How does a nanobody hold a surface where acidic and basic side chains crowd around small nonpolar patches? Charged groups give up water reluctantly, so a binder has to cover those patches while leaving the neighbouring charges either paired or solvated. The target here is a CDC48 N-terminal subdomain domain-containing protein from Thermoprotei, possibly just one domain of it. Nothing below comes from experiment; every structure and outcome is a prediction.

Target sequence: MYVVSEKAAEEGKKRDIKALVAVIPPATQLRKREGPKVKERRIRVRLKPDIKEGELHISPSLAQELSIKEVAELSVPGKKKMRFKAVLDDKVPVNEVWVSEEVMKERGVADNTLATVRGA

Starting nanobody: EVQLVESGGGLVQPGGSLRLSCAASGGTYSLREAGWFRQAPGKEREFVAAINSYFDETAYADSVKGRFTISADNSKNTAYLQMNSLKPEDTAVYYCAKLLFGEVSDWGQGTLVTVSS

Co-folded model of the target and the binder:
């Protein structure tokens, strides 16, 4: 479900609770879950300066274990779930995922934060 | 820091069409996830359309479905809003927005669209 909010950090006037939130079922919101239940892994989130916004880099072995093909969901305590395009990257340690430093700092996520990753 | 510049607004008769453009500059962010909002005089800003090109997803407000189409040209870092079958109630200042995970990260300055006979 692709949900859009006009709320920006510290746009108090624009944070009107009545701001329109559009909800549609995106094609990827129907993430296949045939067979086993969705697997997830507790991992460290590393912030990297050269990772593109919207991408989450993950080791191929972890992606295979979690059945991640195109979409990864990251659950950071205290934040809404974040949906990323999964990028298989041999440089990523199996106990980490790599995301954009600039974007994640803006969202209040610190380097080396413990989070949960799953396929979506 | 992203700077968003809208263009394409203007005066148009009911039933007419306009295409709005939004170009992003001044940062490393893209408009692969972007939206359009509008604010009519005396009303609150409201959602119009959004696109997420990472996942080929779009969303529209019910009031514009079938008439408006959002698109993006990632090679130009530009988002577009094609507005067809315009009505007087579409009159508003239209704002481009850069989205991150479904939330507005940055706003454009707005472009006025006036639909009147």
């Amino acid at each position: 479900m692709y949900v859009v909010s006009e709320k920006a950090a510290e746009e108090g006037k624009k944070r009107d609770i009545k701001a329109l939130v559009a909800v549609i079922p995106p094609a990827t919101q129907l993430r296949k879950r045939e067979g086993p239940k969705v697997k997830e892994r507790r991992i460290r989130v590393r912030l990297k300066p050269d990772i593109k916004e919207g991408e989450l880099h993950i080791s191929p072995s972890l992606a295979q274990e979690l059945s991640i093909k195109e979409v990864a969901e990251l659950s950071v305590p205290g934040k809404k779930k974040m949906r990323f395009k999964a990028v298989l990257d041999d440089k990523v340690p199996v106990n980490e995922v790599w995301v954009s430093e600039e974007v994640m700092k803006e969202r209040g996520v610190a380097d080396n934060t413990l989070a949960t990753v799953r396929g979506a | 820091e992203v700077q968003l510049v809208e263009s394409g607004g203007g005066l148009v008769q009911p039933g007419g069409s306009l295409r709005l453009s939004c170009a992003a500059s001044g940062g490393t962010y893209s408009l692969r996830e972007a939206g359009w909002f509008r604010q009519a005089p005396g009303k609150e800003r409201e959602f119009v359309a959004a696109i997420n090109s990472y996942f080929d997803e779009t969303a529209y407000a019910d009031s514009v479905k079938g008439r408006f189409t959002i698109s993006a040209d990632n090679s130009k870092n530009t988002a577009y809003l094609q507005m067809n079958s315009l009505k007087p109630e579409d009159t508003a200042v239209y704002y481009c927005a850069k989205l991150l995970f479904g939330e507005v990260s940055d706003w454009g300055q707005g472009t006025l669209v006036t639909v009147s006979s």

Residues are numbered sequentially along each chain, without an antibody numbering scheme. Each variant is built from and compared with the reference, the best design so far, which is initially the starting nanobody.

Q: What does F55G + G102K do?

A: The variant is inferior by the score and is not kept. In the reference, CDR2 residue Phe55 lies against target Val71, Arg83, Phe84 and Lys85, while CDR3 residue Gly102 forms a main-chain hydrogen bond with target Ser5. The variant has no reliable modelled pose. Removing the ring or crowding that backbone pairing with lysine could each be responsible.

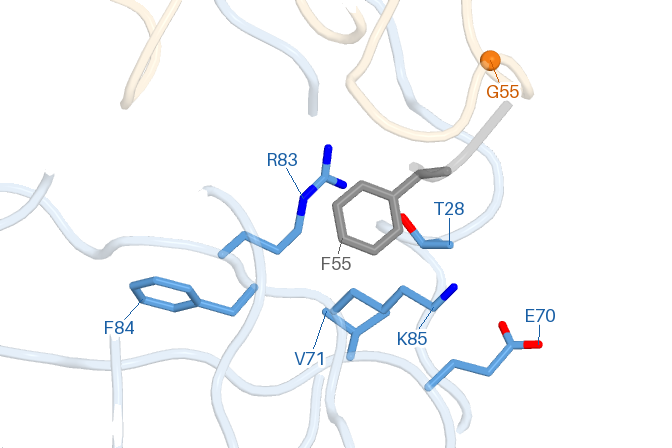
F55G, overlaid on the reference pose near target Val71, Arg83, Phe84 and Lys85, with the old side chain gray, the new one orange and target residues blue. Here and below, any dashes link polar atoms that lie close in one sampled model; some don't hold up in repeat predictions, and the text doesn't count them.

Q: How does E57W + F101I + G102V compare?

A: By the score it is inferior, and the reference stands. Binder Glu57, in CDR2, makes a salt bridge with target Arg83, which tryptophan cannot form. Phe101, in CDR3, covers target Met82, Phe84 and Val103, and isoleucine offers less surface. Valine also adds branching at binder position 102. The new contacts are uncertain, and the three effects cannot be separated.

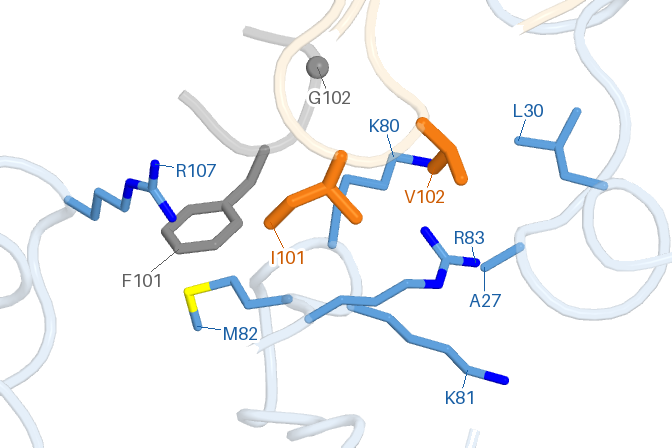
F101I and G102V near target Lys80, Met82, Arg83 and Arg107.

Q: What about R32K?

A: It is roughly level with the reference by the score and is not adopted. Arg32, in CDR1, has no consistent contact with the target, and lysine preserves its charge, which may explain the similar result. The variant's pose is doubtful, however, so this is weak evidence that the position is free to vary.

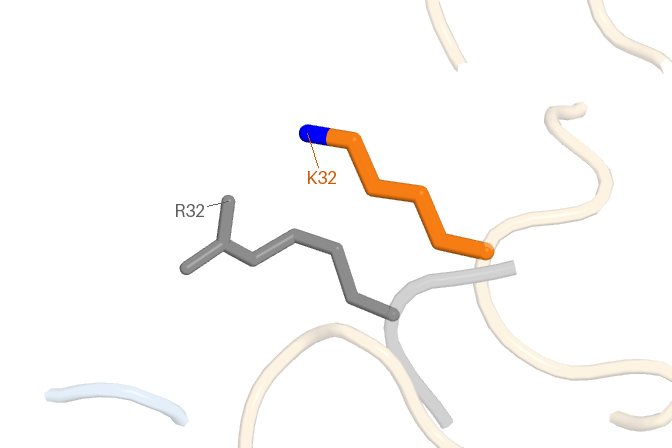
R32K, with no target residue near enough to be drawn.

Q: What follows from E33D?

A: This variant is inferior by the score and is dropped. Glu33, in CDR1, both hydrogen-bonds to target Tyr2 and rests against it. Aspartate has the same charge but is one methylene shorter. No dependable pose emerges, but the single mutation suggests that reach matters here and charge alone is insufficient.

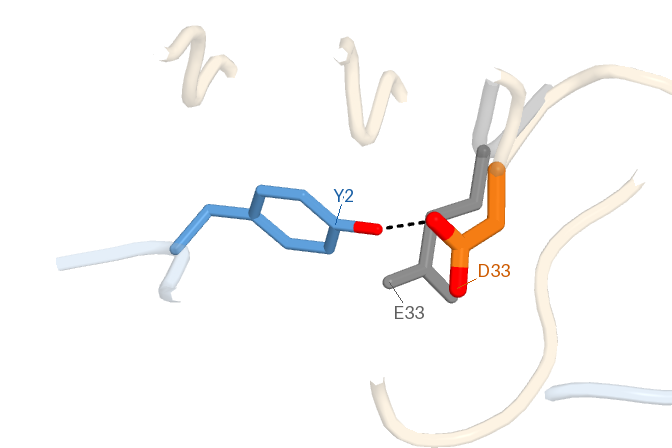
E33D beside target Tyr2.

Q: How does N52Y + Y54R + G102A fare?

A: The score marks it inferior, leaving the reference unchanged. In CDR2, Asn52 touches target Tyr2, while Tyr54 hydrogen-bonds to the backbone of target Glu53 and leans on target Gly54 and Lys85. The variant cannot be placed with confidence. A bulky ring at 52, a positive charge near target Lys85 and a methyl group at 102 are all possible costs.

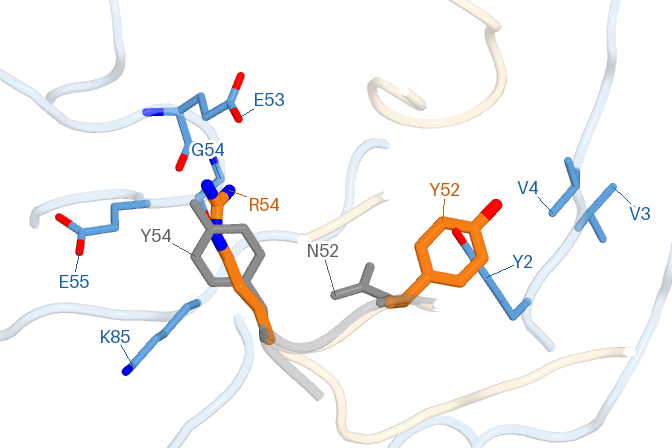
Y54R and N52Y, overlaid on the reference pose near target Tyr2, Glu53, Gly54 and Lys85.

Q: And N52S on its own?

A: It is inferior by the score and is set aside. Serine remains polar but is shorter than asparagine, so it may lose the contact with target Tyr2 or support CDR2 less well. Without a trustworthy pose, neither explanation can be confirmed.

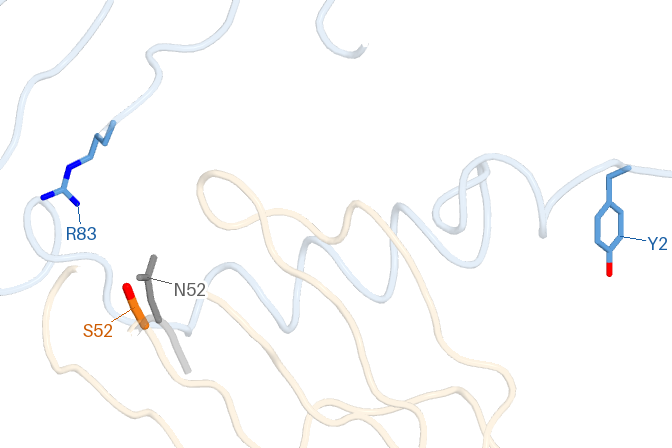
N52S near target Tyr2 and Arg83.

Q: What happens with G102L?

A: The result is inferior by the score, so glycine stays. This mutation isolates the CDR3 residue whose backbone pairs with target Ser5, and it yields no convincing pose. Glycine takes little room and can adopt backbone angles that other residues resist. A need for either property would also fit the earlier variants carrying lysine, valine or alanine here.

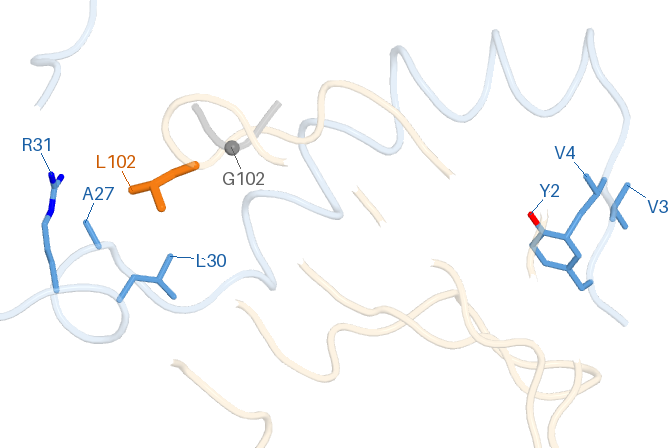
G102L near target Tyr2, Val3, Val4, Ala27 and Leu30.

Q: Where does N52F + V104W land?

A: It is inferior to the reference by the score and goes no further. Val104, in CDR3, makes a second main-chain hydrogen bond with target Ser5 and sits against target Glu6. Large rings there and at binder position 52, beside target Tyr2, may crowd the target's N-terminal segment. The pose is unresolved, and neither mutation can be blamed individually.

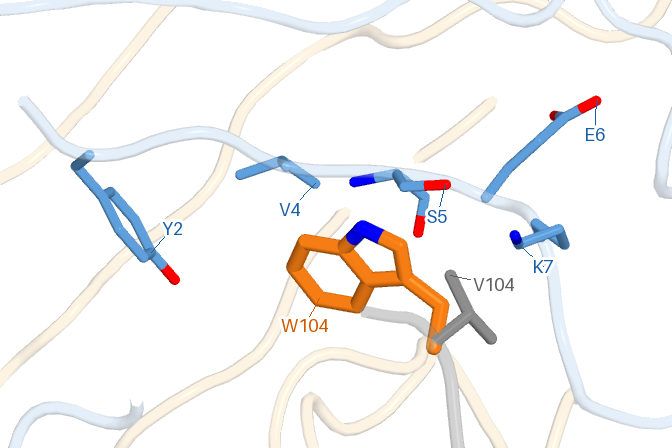
V104W, overlaid on the reference pose near target Val4, Ser5, Glu6 and Lys7.

Q: What comes of Y29R + F55T + S105N?

A: The variant is superior by the score and becomes the reference, with all three mutations carried forward. Tyr29, in CDR1, touched target Glu53, Glu102 and Val103 and hydrogen-bonded to Glu102 and Glu106. Arg29 instead forms salt bridges with those last two glutamates, a natural match for this acidic helix. Binder Thr55 still reaches target Val71 and Phe84, but no longer Arg83 or Lys85. In CDR3, Ser105 hydrogen-bonded to target Glu106, whereas Asn105 finds no regular partner.

The pose also moves. Framework Arg45 gains a salt bridge with target Glu6, while binder Ser30 and Tyr54 lose backbone-mediated hydrogen bonds to target Glu53. The new charge pairs may outweigh the losses, but no single mutation can take the credit.

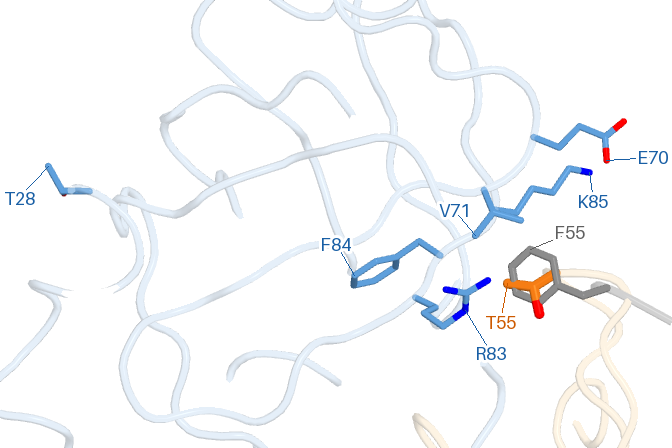
F55T near target Val71, Arg83, Phe84 and Lys85.

Q: What is the effect of R32I + K98R + L100N?

A: By the score it is far inferior, and it is discarded. In the reference, CDR3 residue Lys98 forms a salt bridge with target Glu53, and binder Leu100 lies against the same glutamate. Binder Arg32 has no lasting target contact. Arginine changes the geometry of the charge at 98, and asparagine makes position 100 polar. Either could matter, as could an effect of Ile32 on its loop, but no firm pose is available to decide.

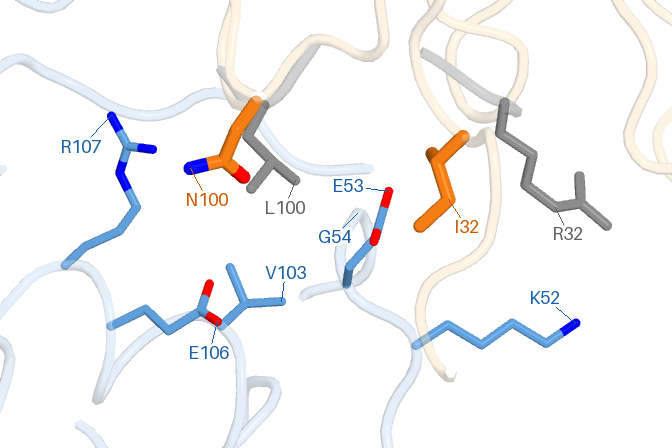
L100N and R32I, overlaid on the reference pose near target Glu53, Val103, Glu106 and Arg107.

Q: How does R29L + T55F turn out?

A: It is far superior by the score, and both mutations enter the new reference. Binder Leu29 rests against target Glu102 and Glu106 in place of arginine's salt bridges. Phe55 regains target Arg83 and Lys85 alongside Val71 and Phe84. The binder shifts again: its Ser30 recovers a backbone hydrogen bond to target Glu53, its Leu100 returns to target Val103, and its Arg45 loses the bridge to target Glu6.

Exposed salt bridges often yield little once desolvation is paid for, and long charged side chains offer carbon stems for packing. That could explain why leucine and phenylalanine suit these spots, though their separate contributions are unknown.

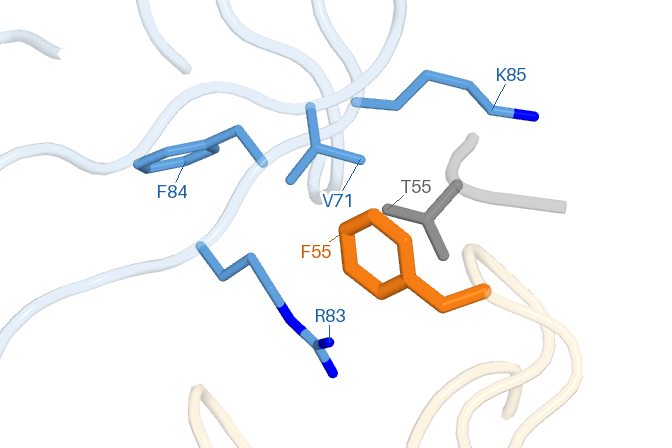
T55F near target Val71, Arg83, Phe84 and Lys85.

Q: What does Y54D + F55V bring?

A: The score finds it far inferior, so the reference is retained. Binder Tyr54 lies over target Glu53 and Gly54, next to the patch covered by Phe55. The variant removes both rings and has no credible pose. Aspartate may be repelled by target Glu53, and valine probably covers less of the surface around target Phe84.

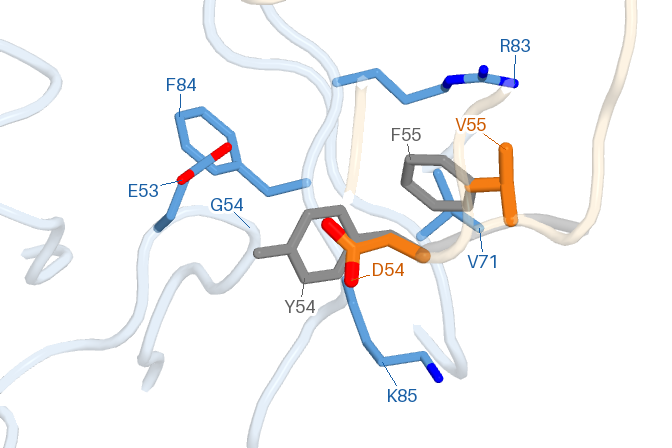
F55V and Y54D, overlaid on the reference pose near target Glu53, Gly54, Val71 and Phe84.

Q: What about L29N + E33W + F55V?

A: This combination is far inferior by the score and is not carried forward. Asparagine replaces the binder leucine that meets target Glu102 and Glu106, tryptophan removes the carboxylate that bonds to target Tyr2, and valine shrinks the side chain facing target Phe84. Three contact areas change together, and the uncertain pose leaves open which matters most.

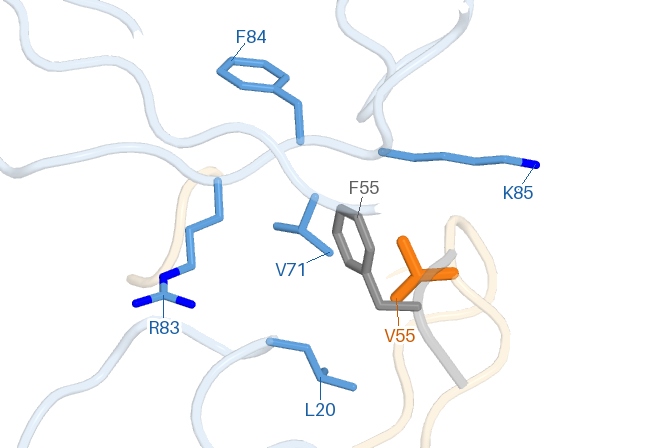
F55V near target Leu20, Val71, Arg83, Phe84 and Lys85.

Q: What does Y54F change?

A: It is superior by the score and takes over as the reference. The binder's ring still lies on target Glu53 and Gly54, and the residue now makes a backbone hydrogen bond to target Lys85. Elsewhere, binder Ser30 adds a hydrogen bond to target Glu53, framework Phe47 reaches target Leu20, and CDR3 Glu103 meets target Lys7. Only a hydroxyl is removed. It had no hydrogen bond to the target in the previous reference, so its loss may let the ring settle more closely.

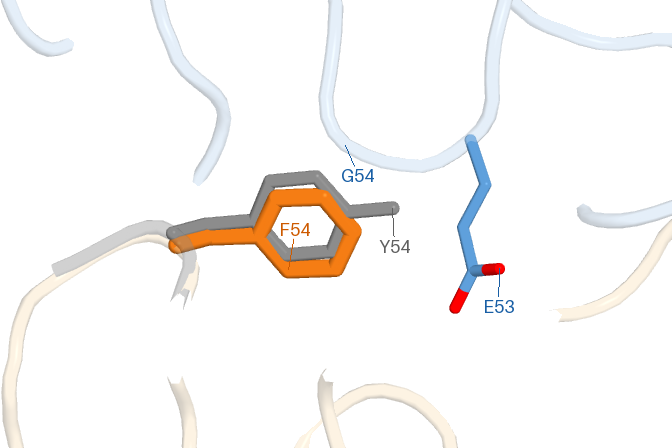
Y54F beside target Glu53 and Gly54.

Q: How does F54Y + L100R perform?

A: It comes out far inferior by the score, and neither mutation is kept. Binder Leu100 lies against target Val103, Glu106 and Arg107. Arginine would bring a positive charge to that valine and close to Arg107, although no secure pose shows this. Restoring the hydroxyl at 54 undoes the previous gain, but that tyrosine was compatible with a defined pose, so L100R probably adds a cost of its own.

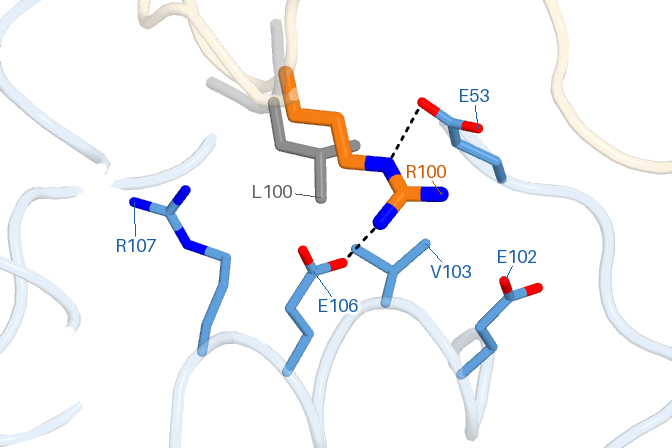
L100R near target Glu53, Glu102, Val103, Glu106 and Arg107.

Q: What results from E33G + F55Y?

A: Judged by the score, it is far inferior, and the reference holds. Glycine removes the binder side chain that engages target Tyr2. Tyrosine keeps the ring at 55 but brings a hydroxyl to the patch around target Val71 and Phe84. The pose is unreliable, and since losing Glu33 might account for the result, tyrosine's own effect remains unknown.

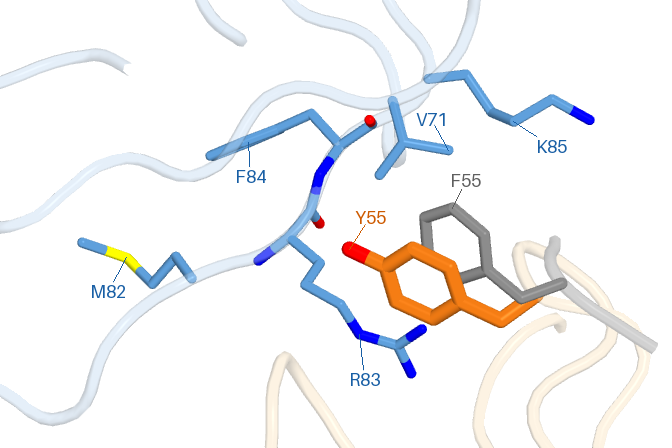
F55Y, overlaid on the reference pose near target Val71, Met82, Arg83, Phe84 and Lys85.

Q: Which design is best overall?

A: The one carrying Y29L + Y54F + S105N relative to the start. It is far superior to the starting nanobody by the score, and its interface is predicted with confidence. In this model, binder Asn105 makes a backbone hydrogen bond to target Lys13, touches target Glu106 and hydrogen-bonds to target Arg107, though its effect is never tested alone.

Final nanobody: EVQLVESGGGLVQPGGSLRLSCAASGGTLSLREAGWFRQAPGKEREFVAAINSFFDETAYADSVKGRFTISADNSKNTAYLQMNSLKPEDTAVYYCAKLLFGEVNDWGQGTLVTVSS

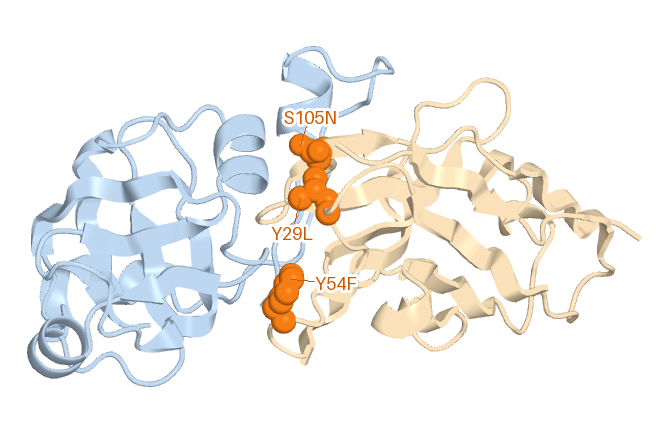
The final complex, with the target pale blue, the binder pale orange and side chains that differ from the start as orange spheres.

Q: What does this target want from a binder?

A: The predictions favor nonpolar side chains that reach between its charges: Phe54 over target Glu53 and Gly54, Phe55 and Phe101 around target Phe84, Leu100 on target Val103, and Leu29 against target Glu102. They also favor preserving the fit along the target's N-terminus, with Glu33 and Asn52 at target Tyr2 and the backbones of Gly102 and Val104 paired with target Ser5. Salt bridges from binder Glu57 to target Arg83 and from binder Lys98 to target Glu53 persist in the best model.

Single mutations give the firmest guidance: avoid shortening binder residues 33 or 52, adding bulk at 102, or keeping the hydroxyl at 54. Combined mutations argue more tentatively against a small side chain at 55, a polar or charged one at 100, and large rings at 52 or 104.